# Side-chain replacements in an antibody Fv modelled against CheX

The target was the chemotaxis protein CheX from Tranquillimonas rosea, and the sequence used may represent one domain of it. The site comprised the end of a helix, the loop and strand that follow it, a neighbouring loop and the N-terminus.

Target sequence: MPDALLLSDRLDHAATAALHADLLARRGTALEVDGRKVTFLGTLAAQLLVSAKKTWAQDGLAFHITPSEDMAAQVDGLGLGEELLDGEAPR

The binder was an antibody Fv, made up of heavy-chain (HC) and light-chain (LC) variable domains. Residues are numbered sequentially along each chain shown, and those without an HC or LC label belong to the target.

Starting Fv: VH: QVQLVQSGAEVKKPGESVKVSCKASGYNFLEYGIHWVRQAPGQGLEWMGWIRTDTGETQYNEKFKGRVTITADKSTSTAYMELSSLRSEDTAVYYCARITVDSAYWGQGTTVTVSS VL: DIQMTQSPSSLSASVGDRVTITCKASQNISDNLAWYQQKPGKAPKLLISSADDLASGVPSRFSGSGSGTDFTLTISSLQPEDFATYFCQQNLSLPRTFGQGTKVEIK

Computed backbone of the complex, before any changes:
Amino acid sequence: MPDALLLSDRLDHAATAALHADLLARRGTALEVDGRKVTFLGTLAAQLLVSAKKTWAQDGLAFHITPSEDMAAQVDGLGLGEELLDGEAPR
Amino acid sequence: QVQLVQSGAEVKKPGESVKVSCKASGYNFLEYGIHWVRQAPGQGLEWMGWIRTDTGETQYNEKFKGRVTITADKSTSTAYMELSSLRSEDTAVYYCARITVDSAYWGQGTTVTVSS
Amino acid sequence: DIQMTQSPSSLSASVGDRVTITCKASQNISDNLAWYQQKPGKAPKLLISSADDLASGVPSRFSGSGSGTDFTLTISSLQPEDFATYFCQQNLSLPRTFGQGTKVEIK
Repeated sequence: MPDALLLSDRLDHAATAALHADLLARRGTALEVDGRKVTFLGTLAAQLLVSAKKTWAQDGLAFHITPSEDMAAQVDGLGLGEELLDGEAPR
Repeated sequence: QVQLVQSGAEVKKPGESVKVSCKASGYNFLEYGIHWVRQAPGQGLEWMGWIRTDTGETQYNEKFKGRVTITADKSTSTAYMELSSLRSEDTAVYYCARITVDSAYWGQGTTVTVSS
Repeated sequence: DIQMTQSPSSLSASVGDRVTITCKASQNISDNLAWYQQKPGKAPKLLISSADDLASGVPSRFSGSGSGTDFTLTISSLQPEDFATYFCQQNLSLPRTFGQGTKVEIK
């Protein structure tokens, strides 16, 4: 099992470049994203995670996010709950 | 309902090329990649390559490098696989497939026979 | 590339028999394994995803187990329509790779 990608606690604009690089490095293999420490989810980071989910769907490989309560609420507040977190279950 | 419908059987001579089509319906063609897999008579499944339908990015099995080209036409929701410099060993059933972690939809297969 | 090895390559069985087919991956793939059934002249049909998740419409006599490198497909009571070739396929990474197949024949 590949190691999970651990999201930082604040996914603001400054954190987005690192997140993008981390996602690119893991492309082509099933991915678990650990968001349990996230307290703030910026809009650009949310969009990047949506783009990643679409990329893994094209690859036909698993892409699962485990959110914190704060992250899940912020995803829902952006109207992205179904797109980003729907169908997610811990493995 | 998800469907992948392939073009009909082909008979070819060594050295020729074949292009197989795969028309997708029942889903958003741009959400999922298309794989090409072949099966020689009495043999197992051999992955040939894959295309990302939204960008056109491809990856090919090294065994076929230089002989296989996979493309997609977004306007017709159709993927294509072209195999050039055919040999008798290329006689097989060629499948397109949409494969994800929890689903798989396969075309009906296209028989390509290469004989002199 | 992740190599997938099935055993046995063929077996003979009677209706009502319990059939077990194994698949070994060349590296840890966690539960990223699918099982397919293929009848002569037909495309493969998905039976099981994620090692043990039965696909929609697949009878409950089919079950999968395993994690890591060793996986098993079991048919608890073989039916006439189950005589076919069975393939495993890993879903951990690209390129996708398949086992060589197990042919289940009438005894």

All structures were computed, and all outcomes were judged from the modelled interface, not measured.

In the starting model, the first two HC binding loops surrounded Q58 at the helix end and reached T55, D59 and R27. The third HC loop lay along G60 to A62, while the third LC loop met P2, G28 to A30, D59 and G60. Each mutant was built on, and compared with, the best design so far, called the baseline.

## 1. HC T53->I

HC T53, in CDR-H2, hydrogen-bonded to Q58 through its backbone and its side chain. Isoleucine was tried; binding to the target dropped sharply, per model, and the mutant was set aside.

No reliable pose was obtained, so its contacts could not be read. Isoleucine is larger than threonine and lacks the hydroxyl, which probably made it a poor partner for the glutamine amide.

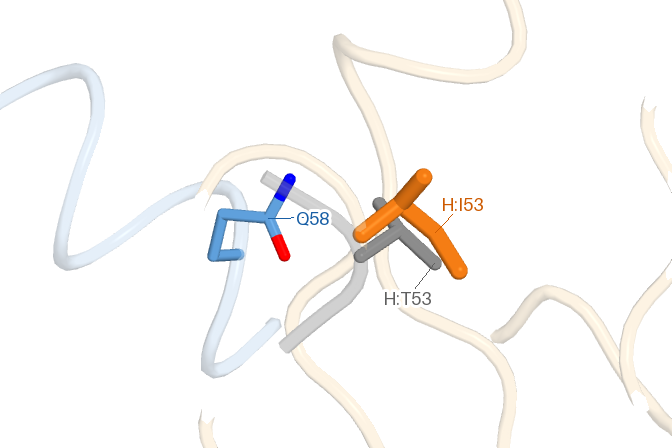
HC T53->I beside Q58, with the mutant overlaid on the earlier design's pose, the old side chain gray, the new one orange and target residues blue. These views use one predicted model apiece and draw its polar contacts as dashes; the text follows the consensus of the predictions, so the two can differ.

## 2. HC G33->I

The backbone of HC G33, in CDR-H1, hydrogen-bonded to the main chain and amide of Q58. With isoleucine in its place, the Fv was predicted to bind far more loosely, and glycine was retained.

The complex again could not be modelled with confidence. Glycine lets two backbones approach closely, and a branched side chain probably obstructed that approach.

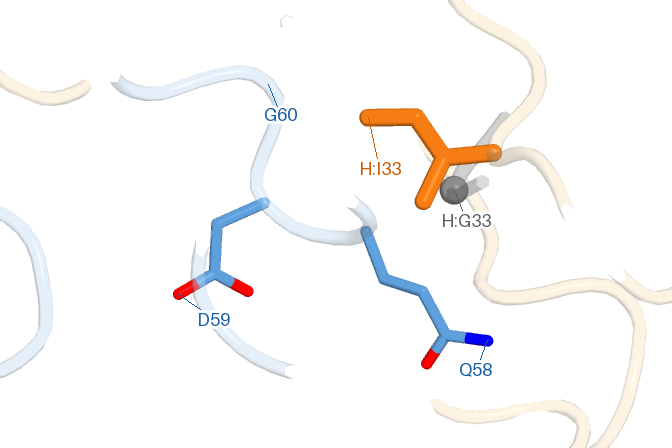
HC G33->I with target residues Q58, D59 and G60.

## 3. HC E31->Y

HC E31, also in CDR-H1, engaged Q58 through a backbone hydrogen bond. Under the tyrosine replacement, the predicted interaction was essentially unaffected, and the baseline stood.

HC Y31 kept the bond and added no contact. A main-chain interaction can survive a large change in side-chain chemistry, which likely explained the tolerance.

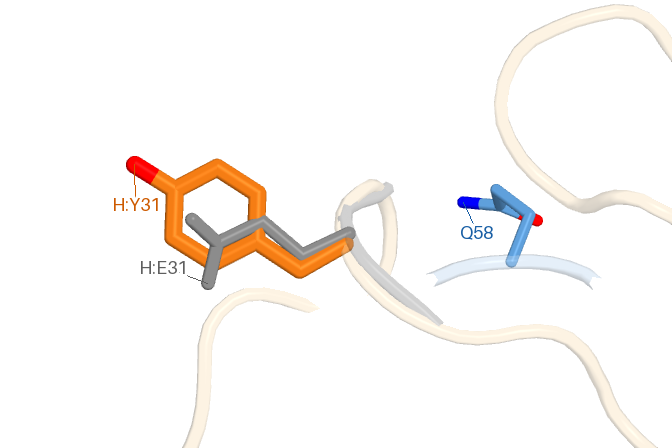
HC E31->Y beside target Q58.

## 4. HC T53->Q

Glutamine, polar but longer, was tried in place of the threonine that hydrogen-bonded to Q58. Modelled binding dropped, and the replacement was not kept.

HC Q53 only grazed Q58, and HC G33 and HC W50 lost their hydrogen bonds to that residue, although LC R96 gained packing against G60. Polarity alone did not appear sufficient: the longer side chain probably disturbed the close fit around Q58.

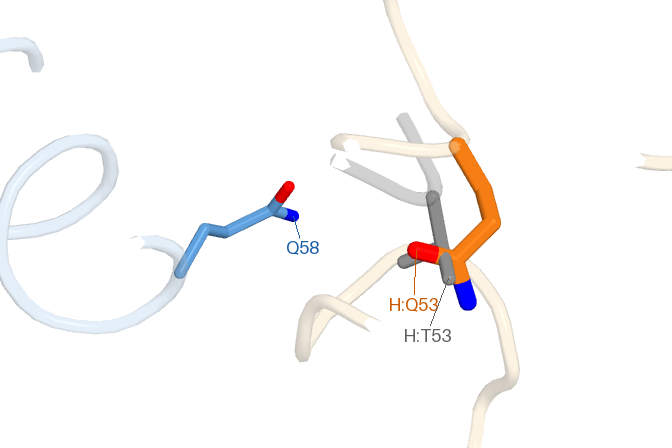
HC T53->Q beside target Q58.

## 5. HC E57->D

HC E57, in CDR-H2, formed a salt bridge with R27. Once it was shortened to aspartate, the Fv was predicted to bind more loosely, so glutamate stayed.

HC D57 had no persistent contact with the target. The hydrogen bond from HC W50 to the Q58 backbone and the packing of LC L94 against D59 also disappeared. Aspartate preserved the charge but, being one methylene shorter, probably could not reach the arginine.

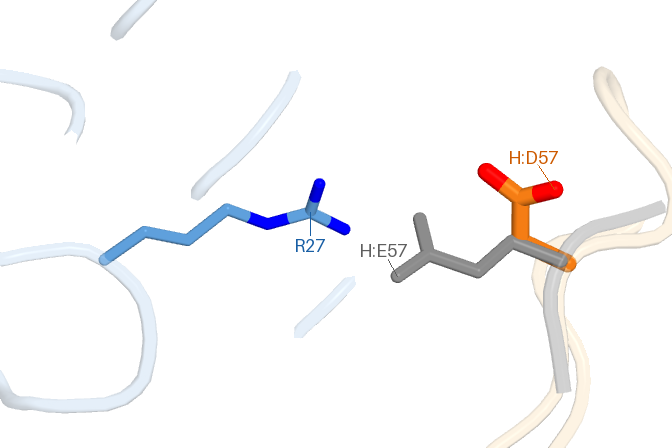
HC E57->D with target R27.

## 6. LC L92->Y

LC L92, in CDR-L3, rested against P2 and T29 and shared a main-chain hydrogen bond with A30. Under the tyrosine replacement, interaction with the target was predicted to be favoured, and this mutant became the baseline.

LC Y92 preserved those contacts and extended its packing to A30, while contact with M1 passed from LC S30 to LC N28. The broad ring probably covered this patch of small residues more fully than leucine had.

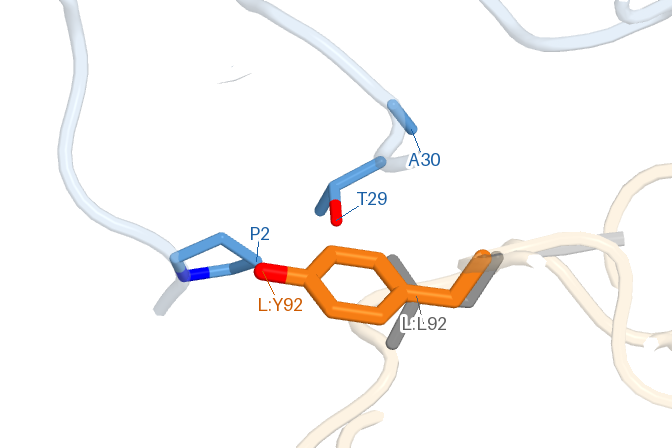
LC L92->Y with target residues P2, T29 and A30.

## 7. LC R96->Y

LC R96, in CDR-L3, hydrogen-bonded to the backbone of D59 and G60. Tyrosine was tried; binding held roughly steady, per model, and arginine was retained.

LC Y96 bonded to G60 but not D59. The main-chain pairing of HC G33 with Q58 was lost, as were the HC T53 side-chain bond and HC D54 packing there. The tyrosine hydroxyl may have partly substituted for arginine, but the contacts did not explain why these losses cost so little.

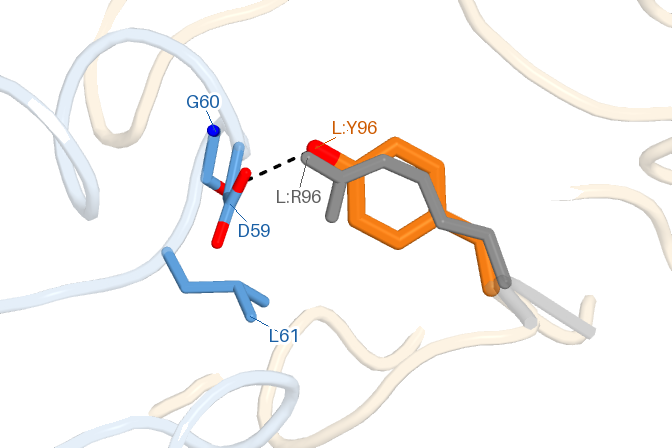
LC R96->Y with target residues D59, G60 and L61.

## 8. LC S30->A

In the baseline, LC S30 of CDR-L1 lay against P2. With alanine there, the Fv was predicted to bind about as before, and the replacement was not carried forward.

LC A30 still touched P2, although LC N28 lost contact with M1. The serine hydroxyl had formed no hydrogen bond with the target, so it was probably dispensable.

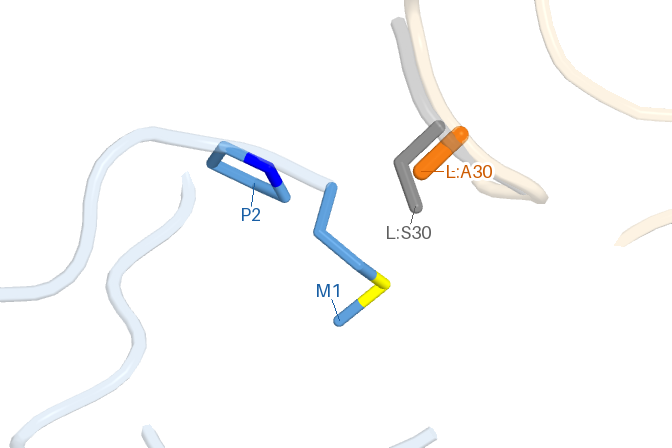
LC S30->A with target residues M1 and P2.

## 9. LC D53->E

LC D53, in CDR-L2, made only marginal contact with R91 at the target's C-terminus. Under the glutamate replacement, the computed interaction was largely unaffected, leaving the baseline unchanged.

LC E53 found no stable partner, and LC N28 again left M1. A longer acid might have reached the arginine, but the position appeared too peripheral to hold a salt bridge.

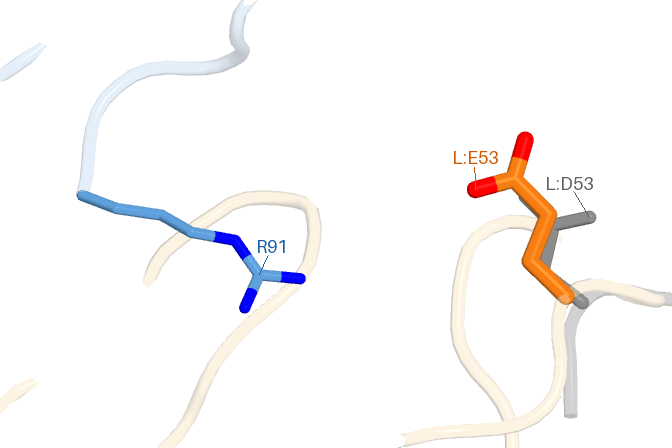
LC D53->E with target R91.

## 10. HC L30->G

HC L30, in CDR-H1, hydrogen-bonded to Q58 through its backbone. Glycine was tried; modelled binding held about level, and leucine was kept.

HC G30 maintained the bond. Elsewhere, LC R96 gained packing against G60 and LC N28 lost M1. That the whole side chain could be removed suggested that the main chain did the work here.

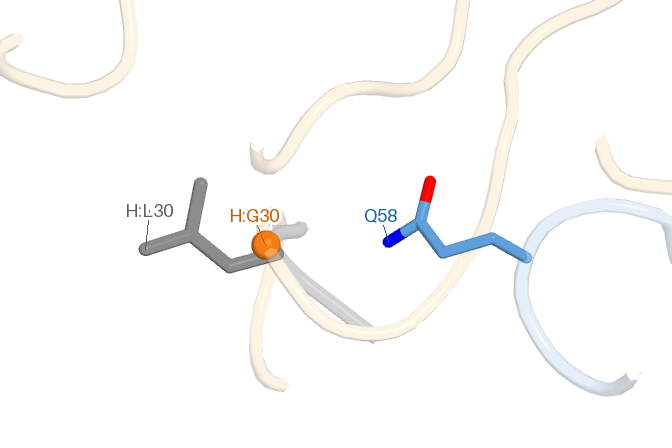
HC L30->G beside target Q58.

## 11. HC T53->K

Lysine replaced HC T53, the short hydrogen-bonding partner of Q58. With it in place, the Fv was predicted to bind more loosely, and the mutant was discarded.

HC K53 scarcely reached Q58. HC G33 lost its bond to the Q58 amide, HC W50 its bond to the Q58 backbone, and LC L94 its contact with D59. Together with the isoleucine and glutamine results, this suggested a need for a side chain that was both compact and able to hydrogen-bond.

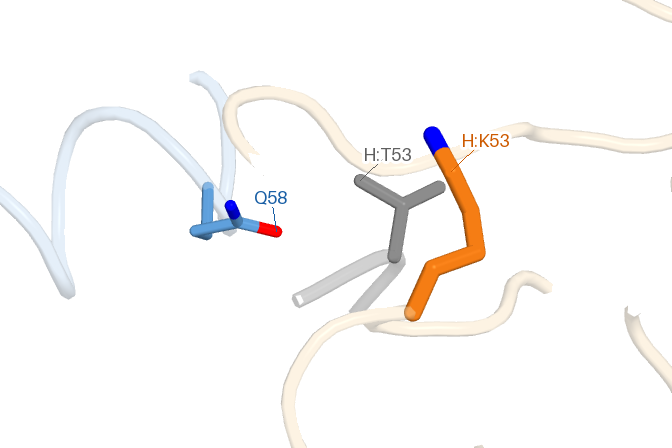
HC T53->K beside target Q58.

## 12. LC S93->K

LC S93, in CDR-L3, sat against T29. Under the lysine replacement, the modelled interaction was favoured, and the mutant became the baseline, now carrying LC L92->Y/S93->K.

LC K93 merely brushed G28, T29 and L61, while LC R96 gained packing against G60 and LC N28 lost M1. The same shifts elsewhere had accompanied the neutral HC L30->G, and the lysine formed no salt bridge, so the contacts did not account for the gain.

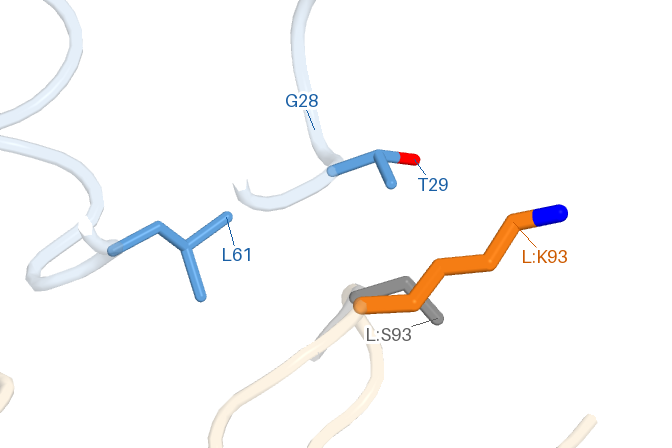
LC S93->K with target residues G28, T29 and L61.

## 13. HC E57->Q

Glutamine was tried at HC E57, the salt-bridge partner of R27, keeping the length but removing the charge. Binding dropped, per model, and glutamate was retained.

HC Q57 still reached R27, but through a hydrogen bond only. Read alongside the aspartate mutant, this implied that both reach and negative charge mattered. The acid may also have offset repulsion between R27 and the nearby HC R52.

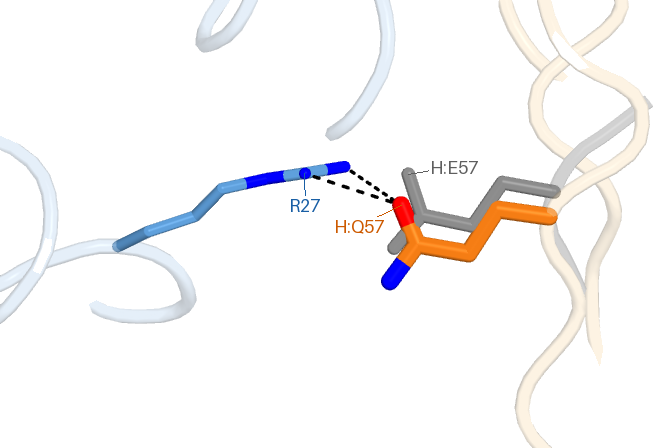
HC E57->Q with target R27.

## 14. LC Y92->V

LC Y92 covered P2, T29 and A30 and paired with the A30 backbone. Once valine replaced it, the Fv was predicted to bind far more loosely, so tyrosine stayed.

LC V92 kept the main-chain bond but none of the packing. HC T53 lost its backbone bond to Q58, HC D54 left Q58 and HC T100 left G60; a new main-chain bond between LC N28 and M1 did not compensate. Valine was probably too short to span a patch that leucine had covered in part and tyrosine more fully.

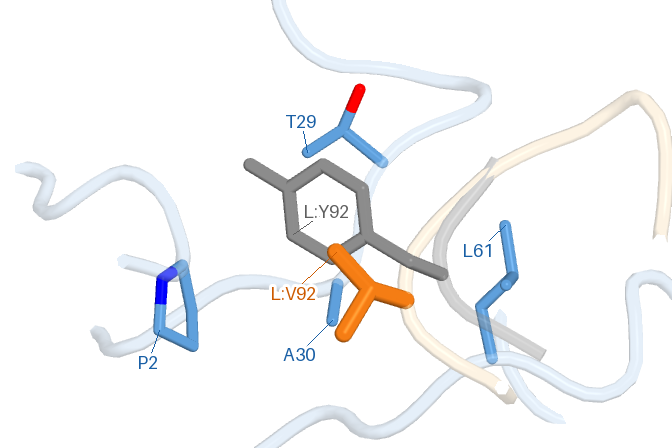
LC Y92->V with target residues P2, T29, A30 and L61.

## 15. HC L30->I

HC L30, whose backbone bonded to Q58, was exchanged for its isomer isoleucine. The predicted interaction was essentially unaffected, and the baseline was kept.

HC I30 made the same bond, with no changes elsewhere. Like the glycine mutant, this pointed to a position where side-chain shape mattered little.

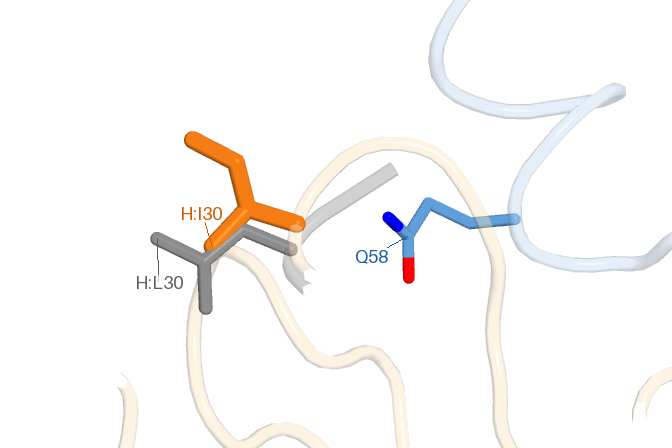
HC L30->I beside target Q58.

## 16. HC V101->F

In the baseline, HC V101 of CDR-H3 packed against A62 alone. Phenylalanine was tried; binding to the target rose, per model, and the replacement joined the baseline.

HC F101 lay against both L61 and A62 and formed a main-chain hydrogen bond with G60. The larger ring probably suited this nonpolar stretch and may have seated the loop where the backbones could pair.

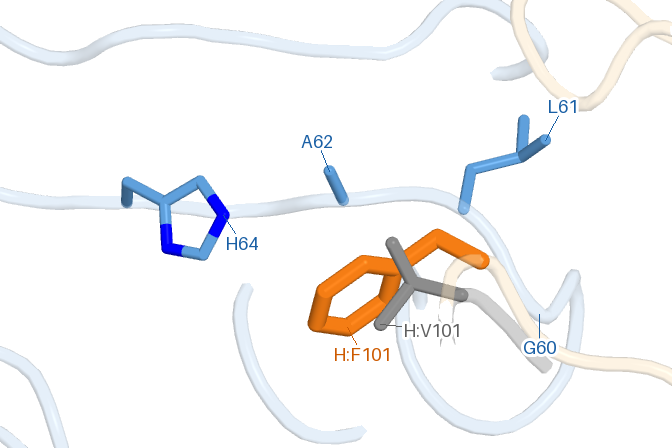
HC V101->F with target residues G60, L61, A62 and H64.

## 17. LC N91->L

LC N91, in CDR-L3, touched A30 and L61 only lightly. With leucine in its place, the Fv was predicted to bind much more loosely, and asparagine was retained.

LC L91 remained in slight contact with A30 and L61, and now also G60. LC L94 lost its packing against G28, while HC Y32 gained contact with A57. These small shifts did not explain so large a loss, although the asparagine amide may have helped to shape the loop.

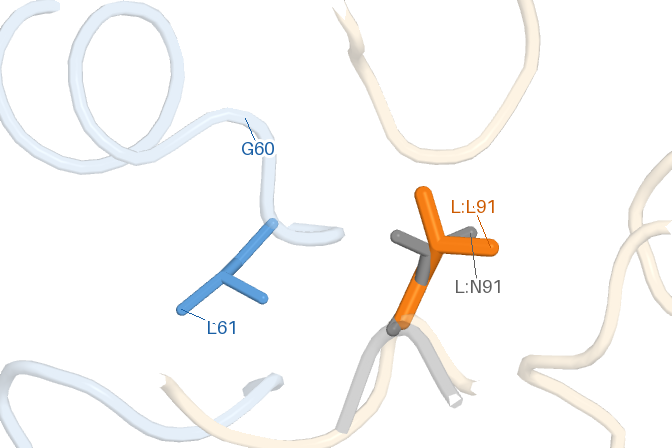
LC N91->L with target residues G60 and L61.

## 18. HC D54->N

HC D54, in CDR-H2, leaned against Q58. Under the asparagine replacement, the computed interaction was about the same, and the baseline stood.

HC N54 kept that contact, while HC R52 exchanged its hydrogen bond and packing with T55 for a salt bridge with D59. Shape probably mattered more than charge at HC 54, and the two arrangements of the arginine may have been comparable.

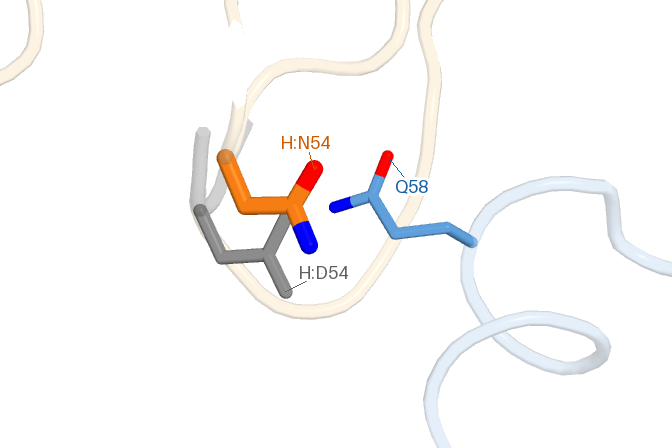
HC D54->N beside target Q58.

## The resulting design

The best design came from mutant 16 and carried HC V101->F together with LC L92->Y/S93->K. Its interface was modelled with confidence, and it was predicted to bind far better than the starting Fv.

Final Fv: VH: QVQLVQSGAEVKKPGESVKVSCKASGYNFLEYGIHWVRQAPGQGLEWMGWIRTDTGETQYNEKFKGRVTITADKSTSTAYMELSSLRSEDTAVYYCARITFDSAYWGQGTTVTVSS VL: DIQMTQSPSSLSASVGDRVTITCKASQNISDNLAWYQQKPGKAPKLLISSADDLASGVPSRFSGSGSGTDFTLTISSLQPEDFATYFCQQNYKLPRTFGQGTKVEIK

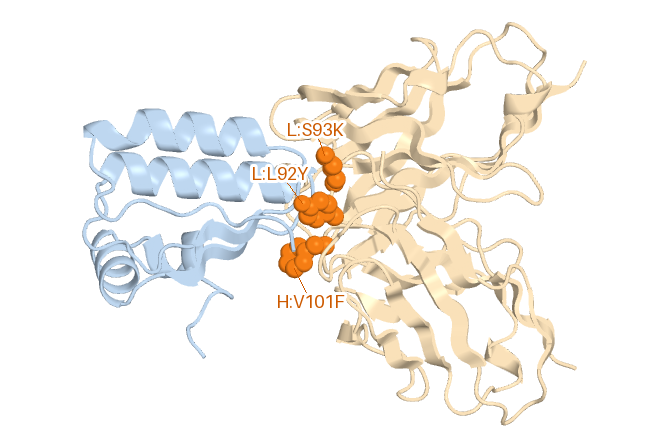
The whole final complex, with the target pale blue, the Fv pale orange and the side chains that differ from the start as orange spheres.

## What the predictions favoured

The predictions favoured a close, polar fit around Q58, supplied by the backbones of HC 30, 31 and 33 and by HC T53. Glycine at HC 33 and threonine at HC 53 were preferred to every larger residue tried. R27 called for an acid with the reach of glutamate at HC 57.

Aromatic side chains were favoured on either flank: tyrosine at LC 92 over P2, T29 and A30, and phenylalanine at HC 101 over L61 and A62. Both residues also paired with the target's backbone. Lysine was preferred at LC 93 and asparagine at LC 91, for reasons the contacts left unclear. HC 30, 31 and 54 and LC 30, 53 and 96 tolerated the replacements tried, without predicted gain.

The changes to avoid, according to the models, were added bulk at HC 33 or 53, a shorter or neutral residue at HC 57, a small side chain such as valine at LC 92, and leucine at LC 91.